# Fitting a minibinder to a diguanylate cyclase

The surface that this minibinder covered on a *Pseudoalteromonas* diguanylate cyclase was largely hydrophobic, a patch of aliphatic and aromatic side chains on β-strands, bordered by loops.

Target sequence: MHGSSRDKDKRQQKQASTSWLAILDIEHFKNINDQYGHICGDGVLLVLAQKMRHFFRSTDLIFRFGGEEFMIVFEPTDADSISNKMAEFIQLIRDTSFPFVENMTISAGLARISPYDFQIAVLESALLCKK

Starting binder, 94 residues: MNRIVERADPFDISVSLEDNKLVIQVRDADGRRREVAEYPFDDDFEADDLESVRAKLSLDGRYILLFIIIVVDGKPRLFLLILDLDKGEARLAR

Predicted complex (target, then binder):
Amino acid sequence: MHGSSRDKDKRQQKQASTSWLAILDIEHFKNINDQYGHICGDGVLLVLAQKMRHFFRSTDLIFRFGGEEFMIVFEPTDADSISNKMAEFIQLIRDTSFPFVENMTISAGLARISPYDFQIAVLESALLCKK
Amino acid sequence: MNRIVERADPFDISVSLEDNKLVIQVRDADGRRREVAEYPFDDDFEADDLESVRAKLSLDGRYILLFIIIVVDGKPRLFLLILDLDKGEARLAR
């Protein structure tokens, strides 16, 4: 009875996946508005939003959380896949030419969503502590 | 207590905890009811209190992301719901 049970364990290694929330913030966005004016800052937000829509899937839902902050809700996936995707997007933005702004960068945080923890509250607190 | 109104400009979002379901009502800038959606829980789900609601509108204006904290068995639980304004449906973001 104890024979080939190990092969069944390998077939059952499909991982349960979870929702992920990404929170993105434009680094030094206040400086962009202060130096180049509100219209330039709005242009940066427009270009960023267009890049997000082209890079992420239509099933990845994009929300504007604040003036310079975006949230993305992803389909359930594993941590490595979402981390790699976000790193790729951060690099894409770094390589993008924005009007008037040199070396525009974003920062991003990832959080797993579950019914029993306060991950979203911890993530919001971390976001509020960003400079 | 068991009903919270939250703003996701230009919409007002009413979330009510009724028995074993959430009832979500959306009103537009004119105050007219735009949409009603329900999210049912399992029969064994015992929600004690609707503690908080936050709401954000998607960039394309089609979706509302709801951060809902419900007290269940004396403990706060976070529910992340996505309301599709075109379909009038709510689903859990898991």
């Amino acid at each position: 009875m104890h024979g080939s049970s190990r092969d069944k364990d390998k077939r059952q290694q499909k991982q349960a996946s979870t929702s992920w929330l990404a929170i993105l913030d434009i680094e030094h966005f206040k400086n962009i508005n202060d130096q180049y004016g509100h219209i330039c800052g709005d242009g940066v937000l427009l270009v960023l939003a267009q890049k997000m829509r082209h890079f992420f899937r239509s099933t990845d839902l994009i929300f504007r959380f604040g003036g310079e902050e975006f949230m993305i809700v992803f389909e359930p996936t594993d941590a490595d896949s979402i981390s790699n995707k976000m790193a790729e997007f951060i690099q894409l933005i770094r390589d993008t030419s924005f009007p008037f702004v040199e070396n525009m960068t974003i920062s991003a945080g990832l959080a797993r969503i579950s019914p029993y923890d306060f991950q979203i509250a911890v993530l919001e607190s971390a976001l509020l502590c960003k400079k | 207590m068991n009903r919270i109104v939250e703003r996701a400009d230009p919409f007002d979002i009413s979330v009510s905890l009724e028995d074993n379901k959430l009832v979500i009502q959306v009103r537009d800038a004119d105050g007219r009811r735009r949409e009603v959606a329900e999210y049912p829980f399992d029969d064994d789900f015992e929600a004690d209190d609707l503690e908080s609601v936050r709401a954000k509108l998607s960039l394309d204006g089609r979706y509302i992301l709801l951060f809902i904290i419900i007290v269940v068995d004396g403990k706060p639980r976070l529910f992340l719901l996505i309301l599709d304004l075109d379909k009038g449906e709510a689903r859990l973001a898991r």

The binder met this surface mainly through strands 5 to 7 and nearby loops. Residues below belong to the binder unless marked as the target's. All structures were computed, and every verdict on binding was predicted from a modeled interface rather than measured.

## Step 1

Together, R54Y, Y63V and L80N were predicted to destabilize the complex. Y63 on strand 6 had rested against target L61 and F63, L80 on strand 7 had met target I113, and R54 had only grazed the surface. No reliable pose emerged, but the smaller valine and polar asparagine may have sacrificed hydrophobic packing.

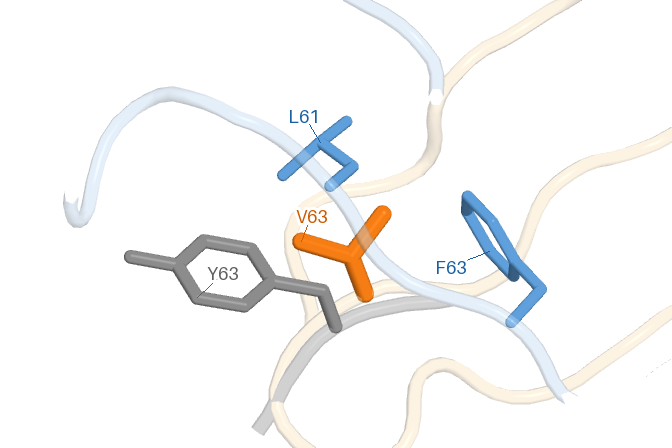
Y63V beside target L61 and F63, with the old side chain gray, the new one orange and target residues blue. In every panel, a dashed line is a polar contact in that particular model; only those that persist from model to model count as bonds in the text.

## Step 2

S58D, F67M and I82Y were predicted to destabilize the complex severely. The original residues had touched target F63, M71 and L61, respectively. The variant could not be placed confidently, although a charged aspartate beside a phenyl ring was one plausible liability.

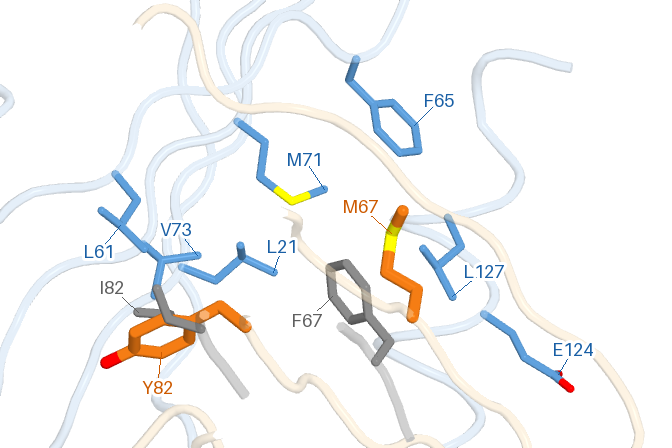
F67M and I82Y near target L61, F65, M71 and V73.

## Step 3

A large destabilization was predicted for L65T, R77Y and A93N. L65 had nestled against target F63 and V73, R77 had lain against target Y116, and A93 had made little contact. The new pose was uncertain, but threonine may have been too small and polar to replace leucine.

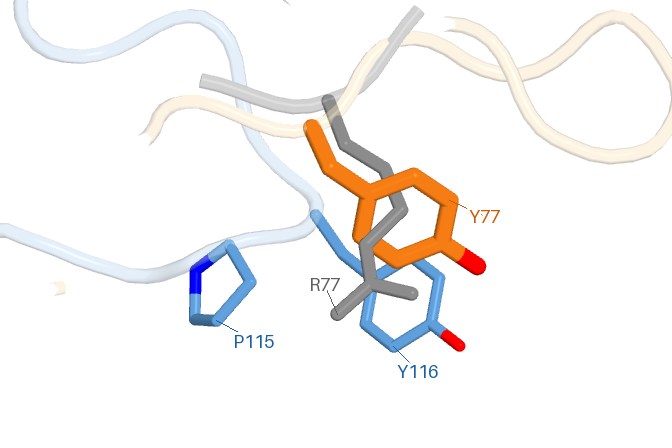
R77Y laid onto the earlier pose, beside target P115 and Y116.

## Step 4

K56V, S58W and L78F were predicted to destabilize the complex greatly. K56 and L78 had hydrogen-bonded to the backbone of target F65 and P115, respectively, while S58 lay against target F63. Without a trustworthy pose, crowding by the larger rings remained a conjecture.

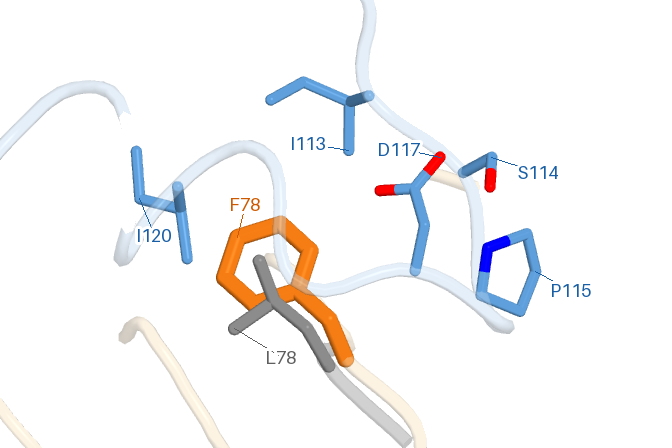
L78F laid onto the earlier pose, near target I113, P115 and I120.

## Step 5

K56L, P76R and L80F were predicted to stabilize the complex greatly. On strand 5, L56 gave up lysine's hydrogen bond but extended its packing from target F65 to target F63 and M71. Position 76 exchanged contact with target F118 for a salt bridge to target E124. Position 80 left target I113 for target L21, F118 and L123.

Broader hydrophobic burial and the new charge pair could each have helped. All three mutations were carried forward in the best design so far.

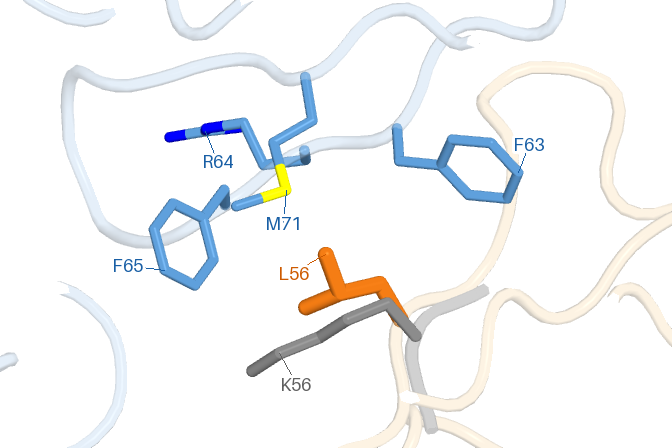
K56L beside target F63, R64, F65 and M71.

## Step 6

Adding Y63D, R76E and I82Y brought a large predicted destabilization. No dependable pose was found. Glutamate probably turned the attraction to target E124 into repulsion, while aspartate put a charge where tyrosine had covered target L61 and F63.

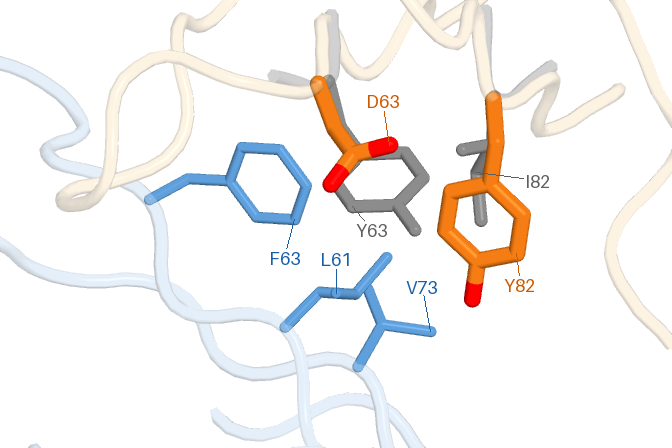
I82Y and Y63D near target L61, F63 and V73.

## Step 7

L57S, I64V and F80R were predicted to destabilize the complex sharply. R80 abandoned phenylalanine's hydrophobic partners for target I113 and the backbone of target S114. The binder shifted, losing contacts with target V73, P115 and S19. V64 remained marginal, and a new backbone hydrogen bond between S57 and target R64 evidently did not compensate.

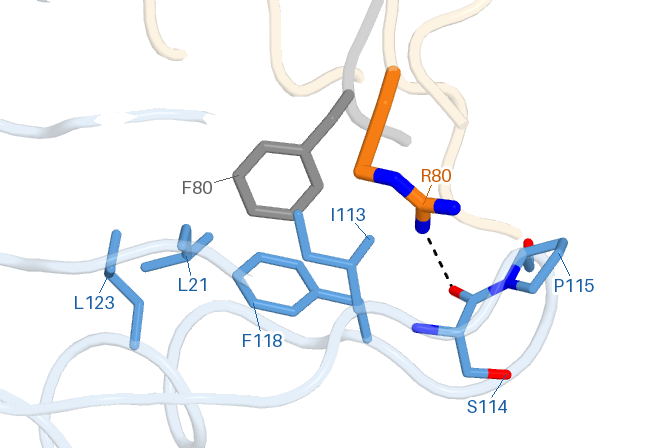
F80R among target L21, I113, S114, F118 and L123.

## Step 8

For L59Y, F80M and A93S, the prediction was strong destabilization. Y59 kept its loop's backbone hydrogen bond to target I62 and reached target A49 and R64. However, M80 lost target L21 and L123, and S93 lost target I113. The pose shifted, perhaps to accommodate the bulky tyrosine.

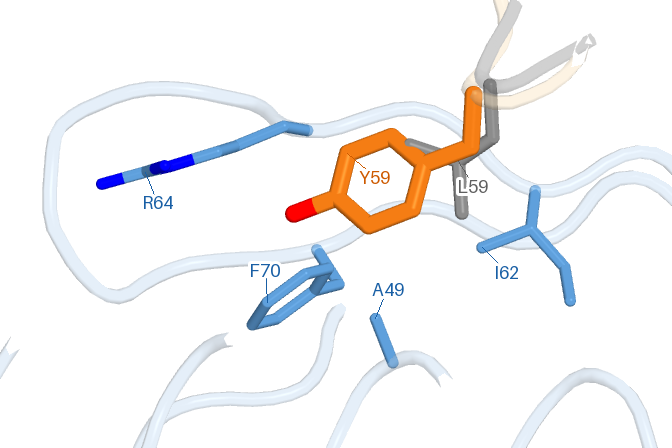
L59Y near target A49, I62, R64 and F70, with the old binder laid onto the new pose.

## Step 9

R54H, I82L and L92V were predicted to destabilize the complex substantially. L82 touched target F63 as well as L61, but H54 lost target F65 and V92 lost target P115. The binder also moved, breaking its hydrogen bonds to target S19. The shorter side chains at 54 and 92 may have lacked the necessary reach.

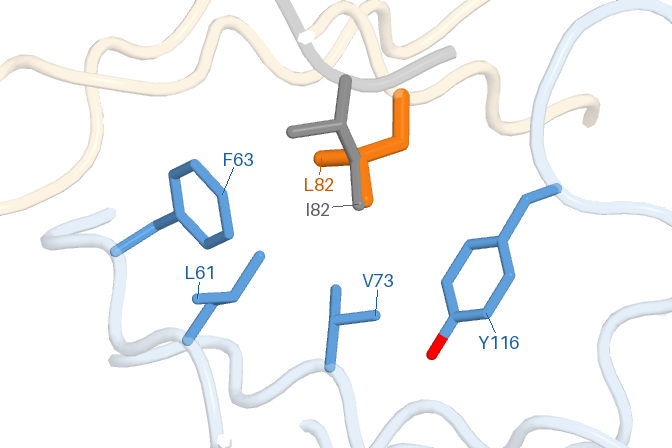
I82L beside target L61, F63 and V73.

## Step 10

Severe destabilization was predicted with S58H, L59I and L65Y. The replaced residues had collectively covered target I62, F63, F70 and V73. Histidine and tyrosine may have overfilled the space around target F63, though no reliable pose was available to confirm this.

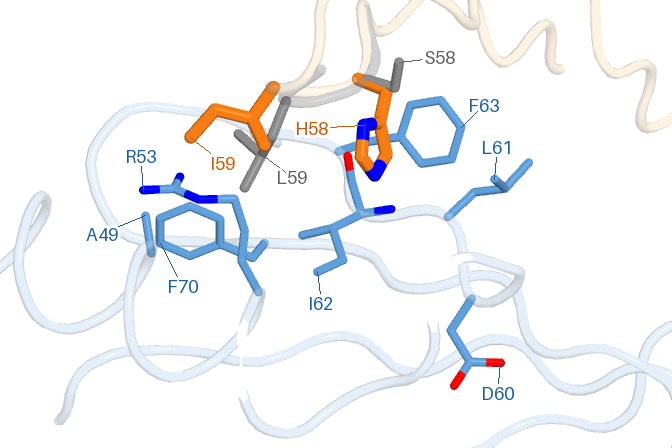
L59I and S58H laid onto the earlier pose, near target I62, F63 and F70.

## Step 11

L56H, L78M and F80Y were predicted to destabilize the complex. H56 lost target M71, and M78 merely brushed target F118 and I120, where leucine had packed. Y80 traded phenylalanine's partners for target I113. Greater polarity and looser packing probably suited these hydrophobic sites less well.

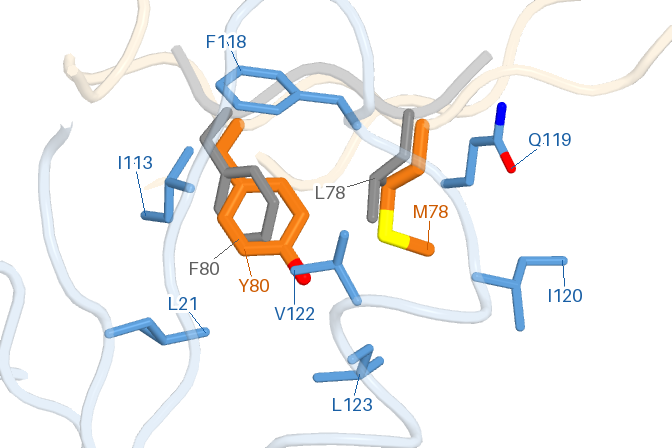
F80Y and L78M among target L21, I113, F118, I120 and L123.

## Step 12

The combination of Q25S, L56K and Y63H was predicted to destabilize the complex. Position 25 made no lasting contact, and H63 kept tyrosine's partners. K56 recovered its hydrogen bond to target F65 but lost target M71, while L78 and F80 also shed contacts. This suggested that packing outweighed the restored bond.

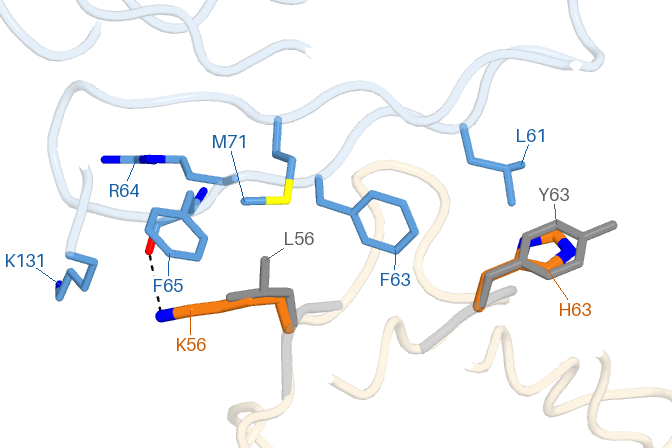
L56K and Y63H near target L61, F63, F65 and M71.

## Step 13

The combination of S16V, F67I and A93L was predicted to stabilize the complex. V16, like the serine before it, had no lasting target contact. I67 kept target M71 but released target L127. In the terminal loop, L93 retained target I113 and reached target V73, which L65 no longer touched.

Leucine may have filled that space better than alanine, although its effect was not isolated. All three mutations joined the best design so far.

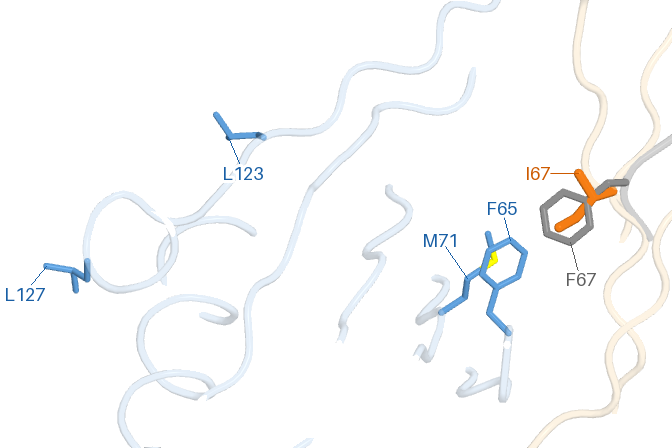
F67I beside target F65, M71 and L127.

## Step 14

L56V, S58P and L93M were predicted to destabilize the complex greatly. All three positions kept their partners, V56 added target M71, and gains elsewhere included a salt bridge from D60 to target R53. The contacts therefore did not explain the result. Proline might have strained its loop.

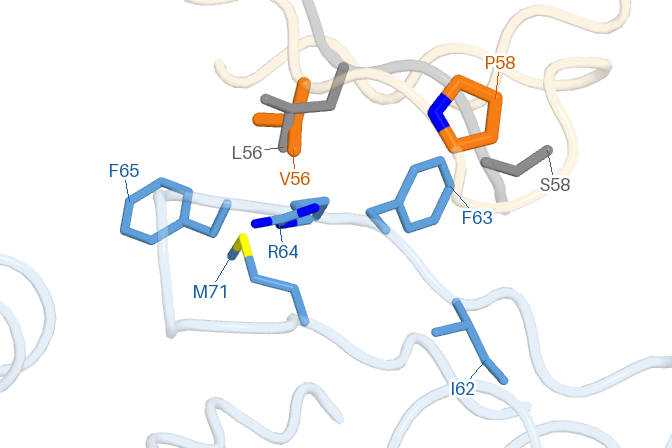
L56V and S58P near target F63, R64, F65 and M71.

## Step 15

L65I, I67L and R94Y left the predicted stability about the same. On strand 6, I65 gained target M71 as position 67 exchanged it for target L127. Y94 lost the hydrogen bonds to target S19, while F80 gained target I113. These gains and losses may have balanced.

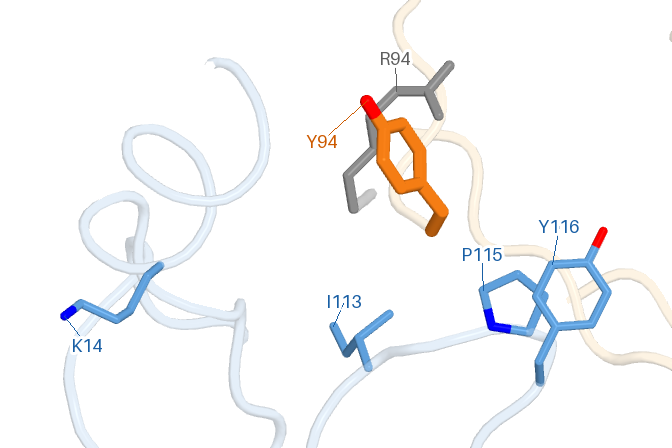
R94Y near target K14, I113, P115 and Y116.

## Step 16

With L78N, F80A and R94S, predicted stability was essentially unchanged. N78 lost its packing against target I120, and A80 touched target F118 instead of L21. S94 kept a backbone hydrogen bond to target S19 and added contact with target P115. A large ring at 80 was thus apparently dispensable in this combination. The mutations were not retained.

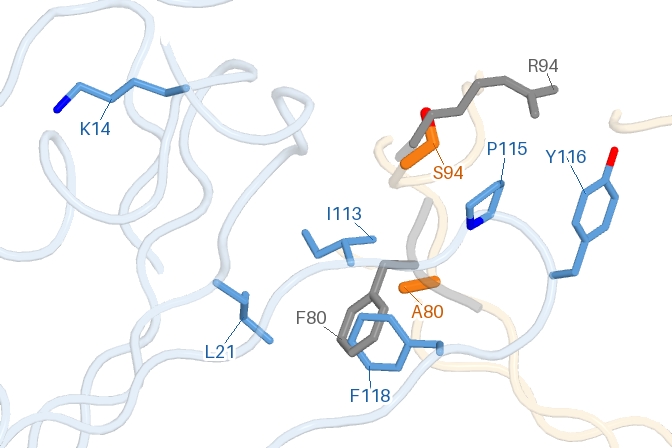
R94S and F80A near target L21, I113, P115 and F118.

## What this target wants from a binder

The best design overall came from step 13. It carried S16V, K56L, F67I, P76R, L80F and A93L, and was predicted to form a far more stable complex than the starting binder.

Final sequence: MNRIVERADPFDISVVLEDNKLVIQVRDADGRRREVAEYPFDDDFEADDLESVRALLSLDGRYILLIIIIVVDGKRRLFFLILDLDKGEARLLR

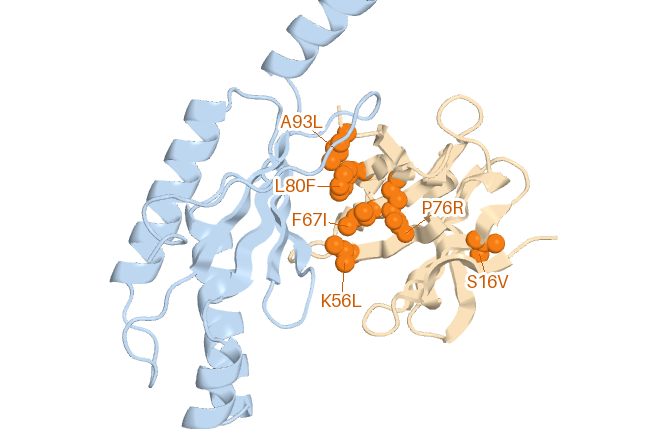
The final complex, with the target pale blue, the binder pale orange and side chains that differ from the start as orange spheres.

The predictions favored close hydrophobic coverage of target L61, F63, F65, M71 and V73, supplied by L56, Y63, L65, I67, I82 and L93. Beside them, a small S58 fitted against target F63, and L59 paired its backbone with target I62. At the margins, R54 hydrogen-bonded to target F65, R91 formed a salt bridge with target E75, and L92 covered target P115.

Because mutations came in groups, individual preferences remained inferences. The favored pattern was leucine at 56, 59 and 93, serine at 58, tyrosine at 63, isoleucine at 82, and leucine or isoleucine at 65 and 67. Positions 78, 80 and 94 tolerated smaller residues when changed together. The predictions argued against bulk, charge or proline at 58, charged or polar replacements at 56, 63 and 65, and mutations that displaced the binder, even when they added local contacts.